The target is the tRNA (N6-threonylcarbamoyladenosine(37)-N6)-methyltransferase TrmO from Bacteroidota.

Target sequence: MDLNINIIGYVRNTFNKLQYHQTDALMRTVSTIEIKEEYVNGLYKIENYRELNILWYFDRSKGYDLRTTTHSGDYRGVFACCSPHRPSSIGLTRVTLLECDGNILRVTGLDALNGTPVLDIKPSLYLDTPSAFIP

Starting nanobody, numbered sequentially along the chain: QVQLQESGGGLVQPGGSLRLSCAASGSTSSDDSMGWYRQTPGNQRELVATIYPRDVIDYADSLKGRFTISRENAENTVYLQMNSLKPEDTAIYYCKYSLWRGGSLRGTYWGQGTQVTVSS

Here is the predicted structure of the unmutated complex.
């Protein structure tokens, strides 16, 4: 069975080549996600969530290894790390939402390169119980 | 509720400088953001600069290097330093305050606007 996945938008930022990202630099760099017009209605009430999970496709990867060495030198299975060089090339990044303006999301913490396809966006629902019941 | 008091606008010659300020009072917190937008007649308001929590700053690309936003945390006051002003910078400048609570955007507040005029 073949699976169909839609590209819902694209990343825009100043990252133009793969490099090891330091957490501090990522938290200070603003990226935008441009949502395609046909999906913009899906952003309704997105600003209720300060944190989002972005699923993106690493379109520059041409292969994968099931075991790999992380940039810190640790050798582990690809599913025990977040390398995008994996069978389906799906990246997952938790970002902070700064602003939503029409079809544009402004975020920090996004480690995807400029032009990267975005596949899906979900609220980061690691919430504790007290805030989960806001109607 | 948040109340905004803007100041610092006026008339300046090309190449000159101005410093705008916006003081926020009321129910503020460190999770809120403050910024500056500007508007010319017949046009939409456009971003100038916004300062977000943890001093993350976003500038309009065309203004980066000439304009600097900063915040005085103890006073809930944001400043816009505008250097090398050009006639195209003539606009009404609005302070924007975005109120965040419980991880959600709860309100957006705008100042009354301050006129900046760069006479050629």
């Amino acid at each position: 069975m073949d699976l169909n996945i839609n590209i819902i938008g694209y990343v825009r930022n100043t990252f133009n080549k793969l490099q090891y990202h330091q957490t501090d630099a990522l938290m200070r760099t603003v990226s935008t996600i441009e949502i395609k017009e046909e999906y913009v209605n899906g952003l309704y009430k997105i600003e209720n969530y300060r944190e989002l999970n972005i699923l993106w496709y690493f379109d520059r990867s041409k292969g994968y290894d099931l075991r790999t060495t992380t940039h810190s030198g640790d050798y582990r299975g690809v599913f025990a790390c977040c390398s995008p060089h994996r069978p389906s090339s799906i990246g997952l990044t938790r970002v902070t939402l700064l602003e939503c303006d029409g079809n544009i999301l402004r975020v920090t913490g996004l480690d995807a390169l400029n032009g990267t396809p975005v596949l899906d966006i979900k609220p980061s629902l690691y919430l504790d119980t007290p805030s989960a019941f806001i109607p | 509720q948040v109340q905004l008091q803007e100041s610092g606008g006026g008339l300046v010659q090309p190449g000159g400088s101005l410093r705008l300020s916006c003081a926020a009072s009321g129910s503020t917190s460190s999770d809120d953001s403050m910024g500056w937008y500007r508007q010319t007649p017949g046009n939409q308001r456009e971003l100038v600069a916004t300062i977000y929590p943890r001093d993350v700053i976003d500038y309009a690309d065309s203004l980066k290097g000439r304009f600097t936003i900063s915040r005085e945390n103890a006073e809930n006051t944001v400043y816009l330093q505008m250097n090398s002003l050009k006639p195209e910078d003539t606009a009404i400048y609005y302070c924007k305050y975005s109120l965040w609570r419980g991880g959600s955007l709860r309100g957006t507040y705008w100042g009354q606007g301050t006129q900046v005029t760069v006479s050629s």

All structures and effects of substitutions here are computed predictions, not measurements.

## Variant 1

In the binder, does P to T at position 53 (CDR2), with G to N at position 103 (CDR3), help or hurt?

Result: It hurts predicted binding, so the starting nanobody remains the parent sequence. Binder P53 only grazes target R50, while G103 forms a backbone-to-backbone hydrogen bond with it. The variant cannot be placed reliably, so its contacts are unknown, but a side chain at 103 may hinder that close approach.

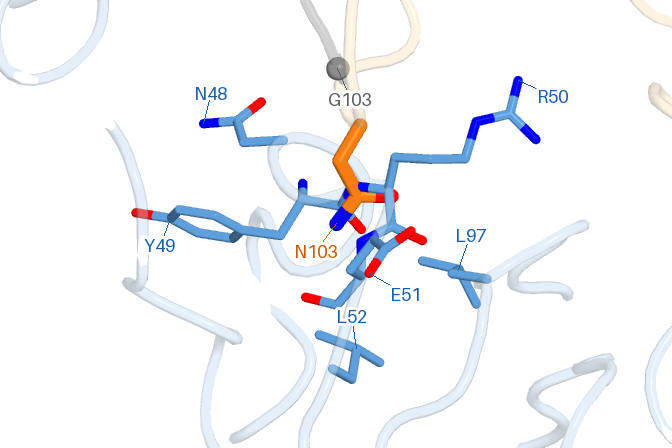
G to N at position 103, overlaid on the parent pose, with the old residue gray, the new one orange, and target residues including N48, Y49 and R50 blue. These views use one predicted model apiece and draw its polar contacts as dashes; the description keeps to bonds found in a majority of the models.

## Variant 2

Do W to Y at position 100 and L to R at position 105, both in CDR3, give tighter, looser or the same binding?

Result: Looser, by prediction. In the parent sequence, W100 rests against target R50, and L105 lies against target E47 with their backbones hydrogen-bonded. No dependable arrangement emerges for the variant. Both substitutions reduce nonpolar surface, which may cost packing.

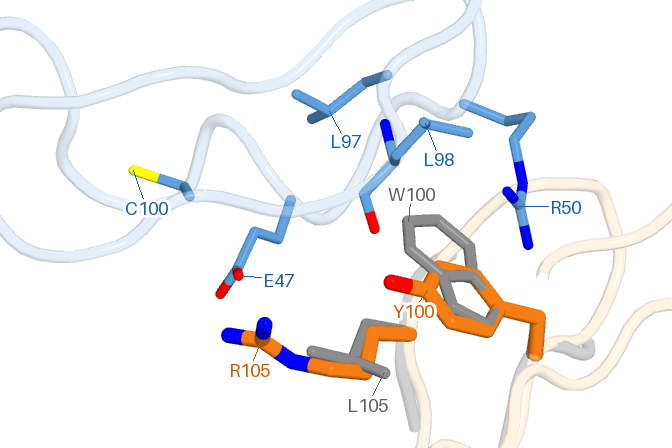
W to Y at position 100 and L to R at position 105, overlaid on the parent pose near target E47 and R50.

## Variant 3

Does D to N at position 31 (CDR1), with L to F at position 105, favour binding or disfavour it?

Result: The prediction disfavours it. Binder D31 originally has a backbone hydrogen bond with target R50, and the variant's placement is uncertain. Losing a negative charge near that arginine could matter, as could fitting a rigid ring against target E47.

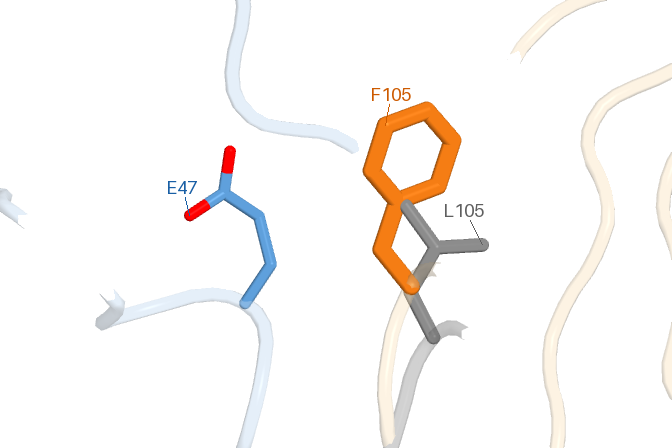
L to F at position 105, beside target E47.

## Variant 4

What do G to N at position 103 and S to T at position 104 do to the strength of the complex?

Result: They are predicted to weaken it. In the parent sequence, S104 nestles against target N48 and hydrogen-bonds to its backbone. Threonine keeps the hydroxyl but adds a methyl group. Either substitution might crowd this stretch of CDR3, though there is no trustworthy structure to check.

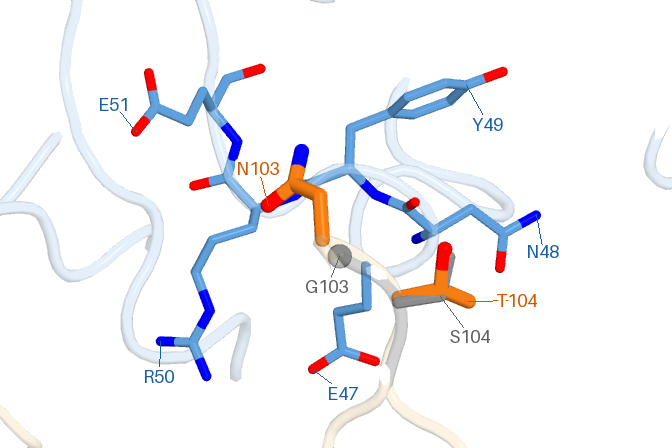
G to N at position 103 and S to T at position 104, overlaid on the parent pose along target E47 to E51.

## Variant 5

Does Y to K at position 52 (CDR2), with S to D at position 104, help or hurt?

Result: It hurts modelled binding. Binder Y52 lies against target L98 and hydrogen-bonds to target E99; the new contacts are unresolved. Lysine might complement E99 but lacks a ring to cover L98, and aspartate may be unwelcome near the acidic target E47.

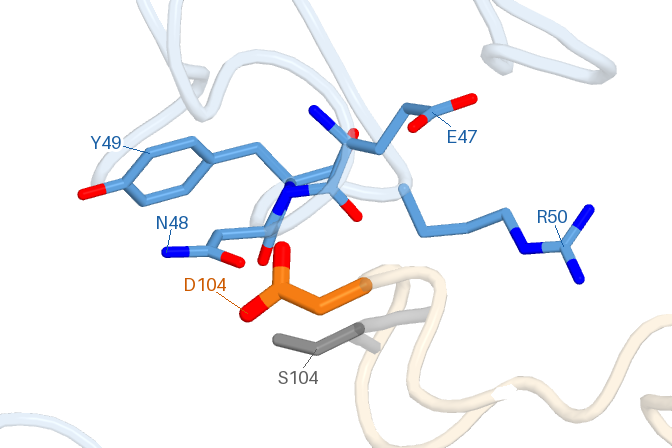
S to D at position 104, overlaid on the parent pose by target E47, N48, Y49 and R50.

## Variant 6

What is the verdict on S to Y at position 104 with R to I at binder position 106: tighter, looser or the same?

Result: Looser, as computed. Binder R106, in CDR3, has no consistent contact to lose, which casts suspicion on the bulky tyrosine replacing serine against target N48. However, the variant docks without certainty, and isoleucine could also alter the loop.

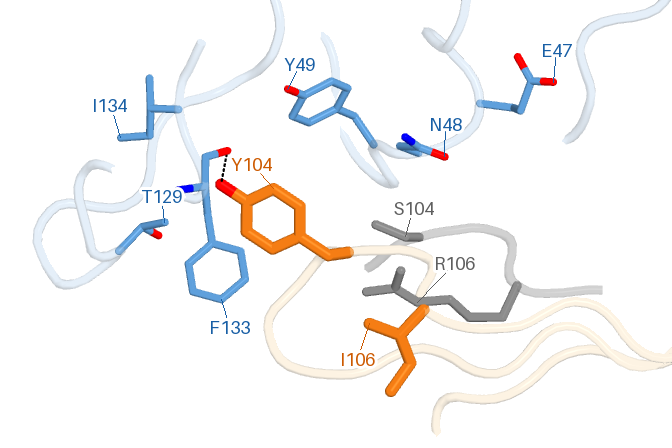
S to Y at position 104 and R to I at position 106, with target residues including N48, F133 and I134.

## Variant 7

Does I to L at position 57 (CDR2), with G to A at position 103, favour binding or disfavour it?

Result: It disfavours predicted binding, and the parent sequence is still the starting one. Binder I57 only brushes target V30, whereas G103 bonds to the backbone of target R50. The variant has no reliable placement, but even a methyl group may restrict the shape that glycine allows.

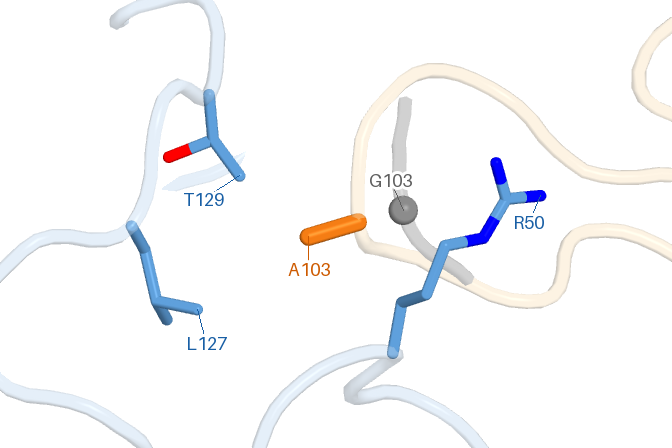
G to A at position 103, with target R50, L127 and T129.

## Variant 8

What do I to L at position 57 and D to T at position 58, both in CDR2, do to the strength of the complex?

Result: They strengthen it in the prediction, and both enter the parent sequence. Binder L57 skims target V30, as isoleucine does. D58 leans on V30 and forms a salt bridge with target R106, while T58 touches both only lightly. Elsewhere, binder Y52 gains packing against target E99. A subtle resettling of CDR2 may outweigh the lost salt bridge, but contacts at the substituted positions do not explain the gain.

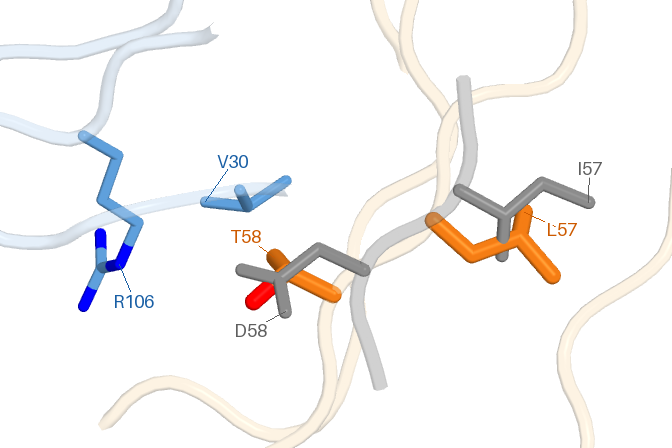
I to L at position 57 and D to T at position 58, with target V30 and R106.

## Variant 9

Does V to I at position 56 (CDR2), with G to D at position 102 (CDR3), help or hurt?

Result: It helps predicted binding, and both substitutions carry forward. Binder I56 keeps valine's contact with target R28 and also reaches target T108, while position 102 has no lasting contact before or after. The extra carbon plausibly fills space, although its effect is not isolated. The gain comes despite binder R54 now sitting near the like-charged target R28.

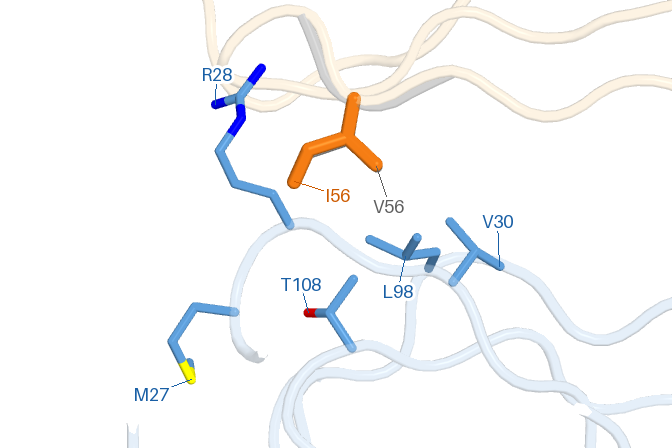
V to I at position 56, among target residues including R28, L98 and T108.

## Variant 10

Is binding tighter, looser or the same with M to I at position 34 (CDR1) and P to I at position 53?

Result: Tighter, as modelled, so both join the parent sequence. Where proline hardly reaches target R50, binder I53 presses against it; arginine's hydrocarbon stem can be a good partner for a nonpolar side chain. Binder I56 also gains contact with target L98, and the close approach of binder R54 to target R28 no longer brings like charges together. Position 34 makes no steady contact with either residue in place, but could contribute indirectly.

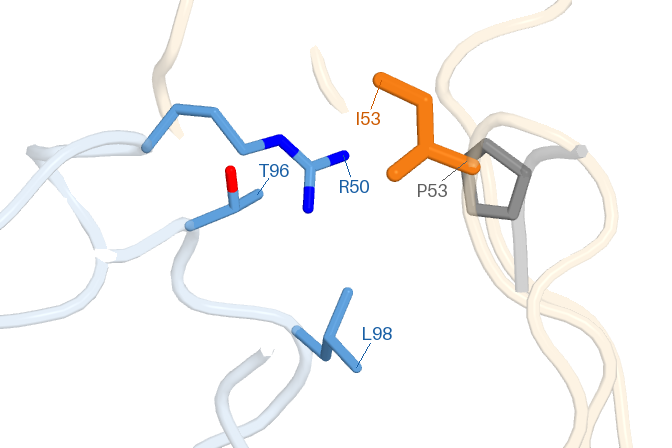
P to I at position 53, with target R50, T96 and L98.

## Variant 11

Does L to N at position 57, with L to E at position 105, favour binding or disfavour it?

Result: It strongly disfavours computed binding. Binder L57 has only a glancing contact with target V30, but L105 sits against target E47, where glutamate would put two negative charges together. Repulsion is a reasonable guess, since the variant's contacts cannot be established.

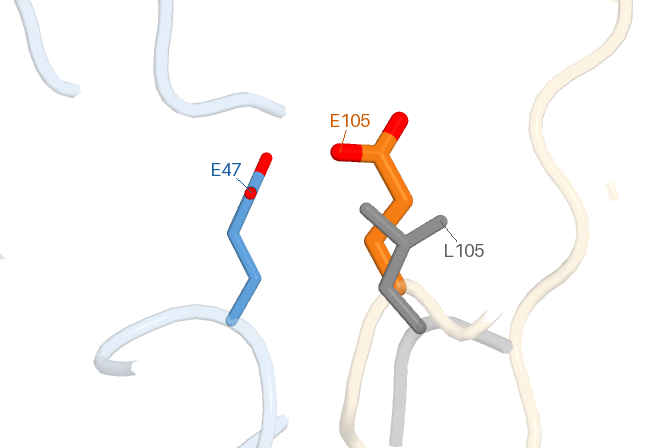
L to E at position 105, overlaid on the parent pose beside target E47.

## Variant 12

What do Y to I at position 52 and G to A at position 103 do to the strength of the complex?

Result: They are expected to weaken it greatly. Binder Y52 covers target L98 and E99 and hydrogen-bonds to the latter, and isoleucine offers neither a ring nor a hydroxyl. Alanine may also disturb the backbone pairing with target R50. No convincing complex emerges, and either change could be responsible.

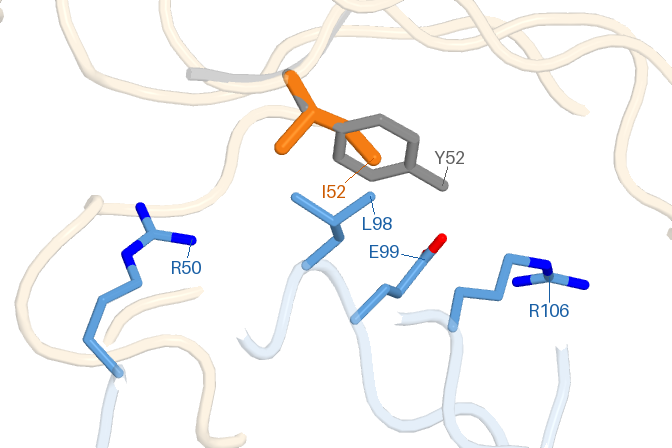
Y to I at position 52, overlaid on the parent pose near target L98, E99 and R106.

## Variant 13

Does G to A at position 103, with L to V at position 105, help or hurt?

Result: It hurts predicted binding badly. Binder A103 merely brushes target E47 and R50, V105 has no stable contact, and the backbone hydrogen bonds at both positions vanish. Binder W100 gains a backbone hydrogen bond to R50, but binder D31 and I53 lose their hold on that residue, and I56 leaves target L98. Disturbing CDR3 seems to unsettle the other loops too.

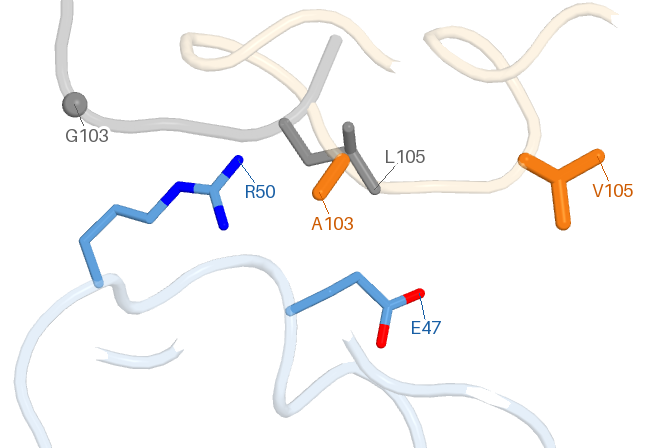
G to A at position 103 and L to V at position 105 near target E47 and R50, with the parent binder overlaid on the new pose.

## Variant 14

What is the verdict on Y to W at position 52 with R to K at position 54, both in CDR2: tighter, looser or the same?

Result: About the same by prediction, so the parent sequence stays. Binder W52 still covers target L98 and E99 and extends to target R106, but lacks tyrosine's hydrogen bond. K54 preserves the backbone hydrogen bond with target R28, while binder I56 loses contact with L98. The gains and losses may cancel.

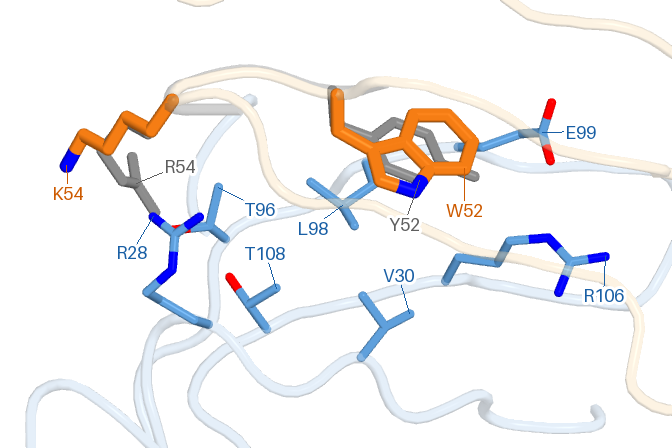
Y to W at position 52 and R to K at position 54, with target residues including R28, L98, E99 and R106.

## Variant 15

Does L to M at position 57, with G to E at position 103, favour binding or disfavour it?

Result: The prediction disfavours it heavily. Methionine is a mild change at a light contact with target V30. Glutamate might seem a good partner for target R50, but G103 engages that residue through the backbone, where room and flexibility probably matter more than charge. The variant's placement is too uncertain to confirm this.

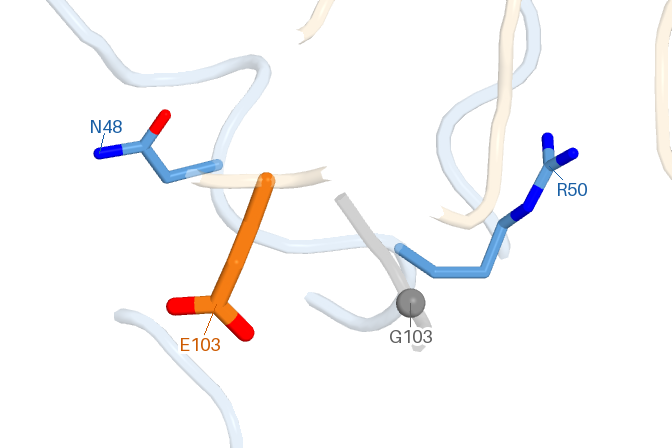
G to E at position 103, overlaid on the parent pose by target N48 and R50.

## Variant 16

What do S to F at position 104 and L to R at position 105 do to the strength of the complex?

Result: They weaken the modelled complex sharply. Binder F104 trades serine's contacts with target N48 for packing against target Y49 and I134. R105 forms a salt bridge with target E47 and contacts N48, its backbone hydrogen bond moving from E47 to N48. Binder W100 gains contact with N48 and Y49, while binder D55 loses its backbone hydrogen bond to target R28. The new contacts look attractive, but may reflect a shifted loop that fits less well overall.

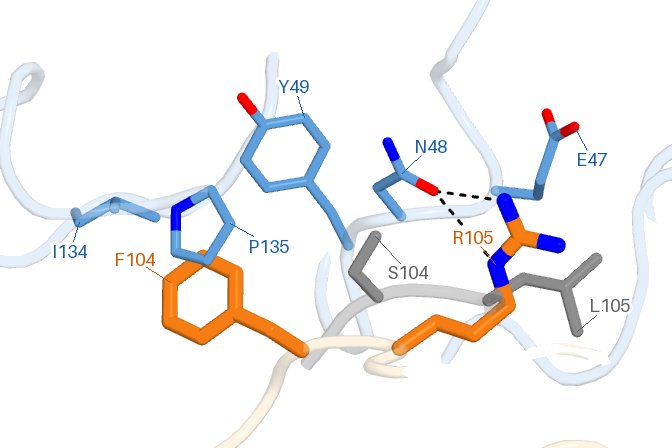
S to F at position 104 and L to R at position 105, with target residues including E47, N48, Y49 and I134.

## What the target wants

The best design is variant 10, predicted to bind far better than the start. It carries I34, I53, I56, L57, T58 and D102, and its modelled interface is moderately confident.

Final sequence: QVQLQESGGGLVQPGGSLRLSCAASGSTSSDDSIGWYRQTPGNQRELVATIYIRDILTYADSLKGRFTISRENAENTVYLQMNSLKPEDTAIYYCKYSLWRDGSLRGTYWGQGTQVTVSS

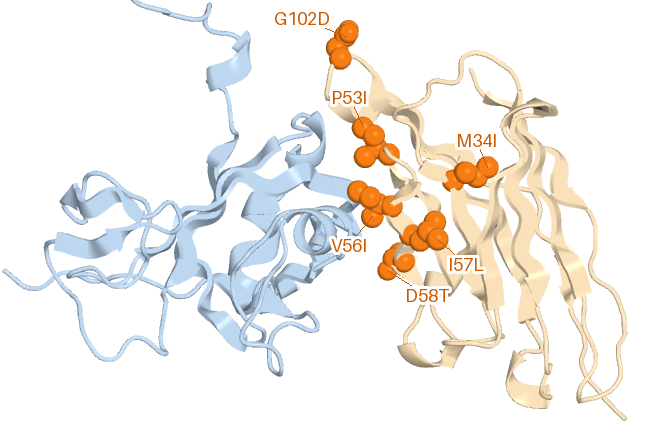
The whole final complex, with the target pale blue, the binder pale orange and side chains that differ from the start as orange spheres.

The predictions favour keeping binder G103, S104 and L105 along target R50, N48 and E47: a glycine, a small hydroxyl side chain and a leucine, held by hydrogen bonds to the target's backbone. Every variant altering this stretch fares worse, although each carries two substitutions. Added bulk at 103 or 104, and charge or a different shape at 105, appear best avoided.

In CDR2, they favour an aromatic residue at 52 over target L98 and E99, with isoleucine at 53 against target R50 and at 56 against target L98 and T108. Threonine at 58 sits against target V30, and the original salt bridge there seems dispensable.

Around these, binder D31 and W100 hold target R50, Y37 and K96 supply a hydrogen bond and a salt bridge to target E99, and R54 and D55 make backbone hydrogen bonds with target R28. Framework L47 and D61, neither of them varied, meet target R106 and R12 respectively. Overall, the predictions favour fuller nonpolar packing from CDR2 with the CDR3 backbone pairing left intact.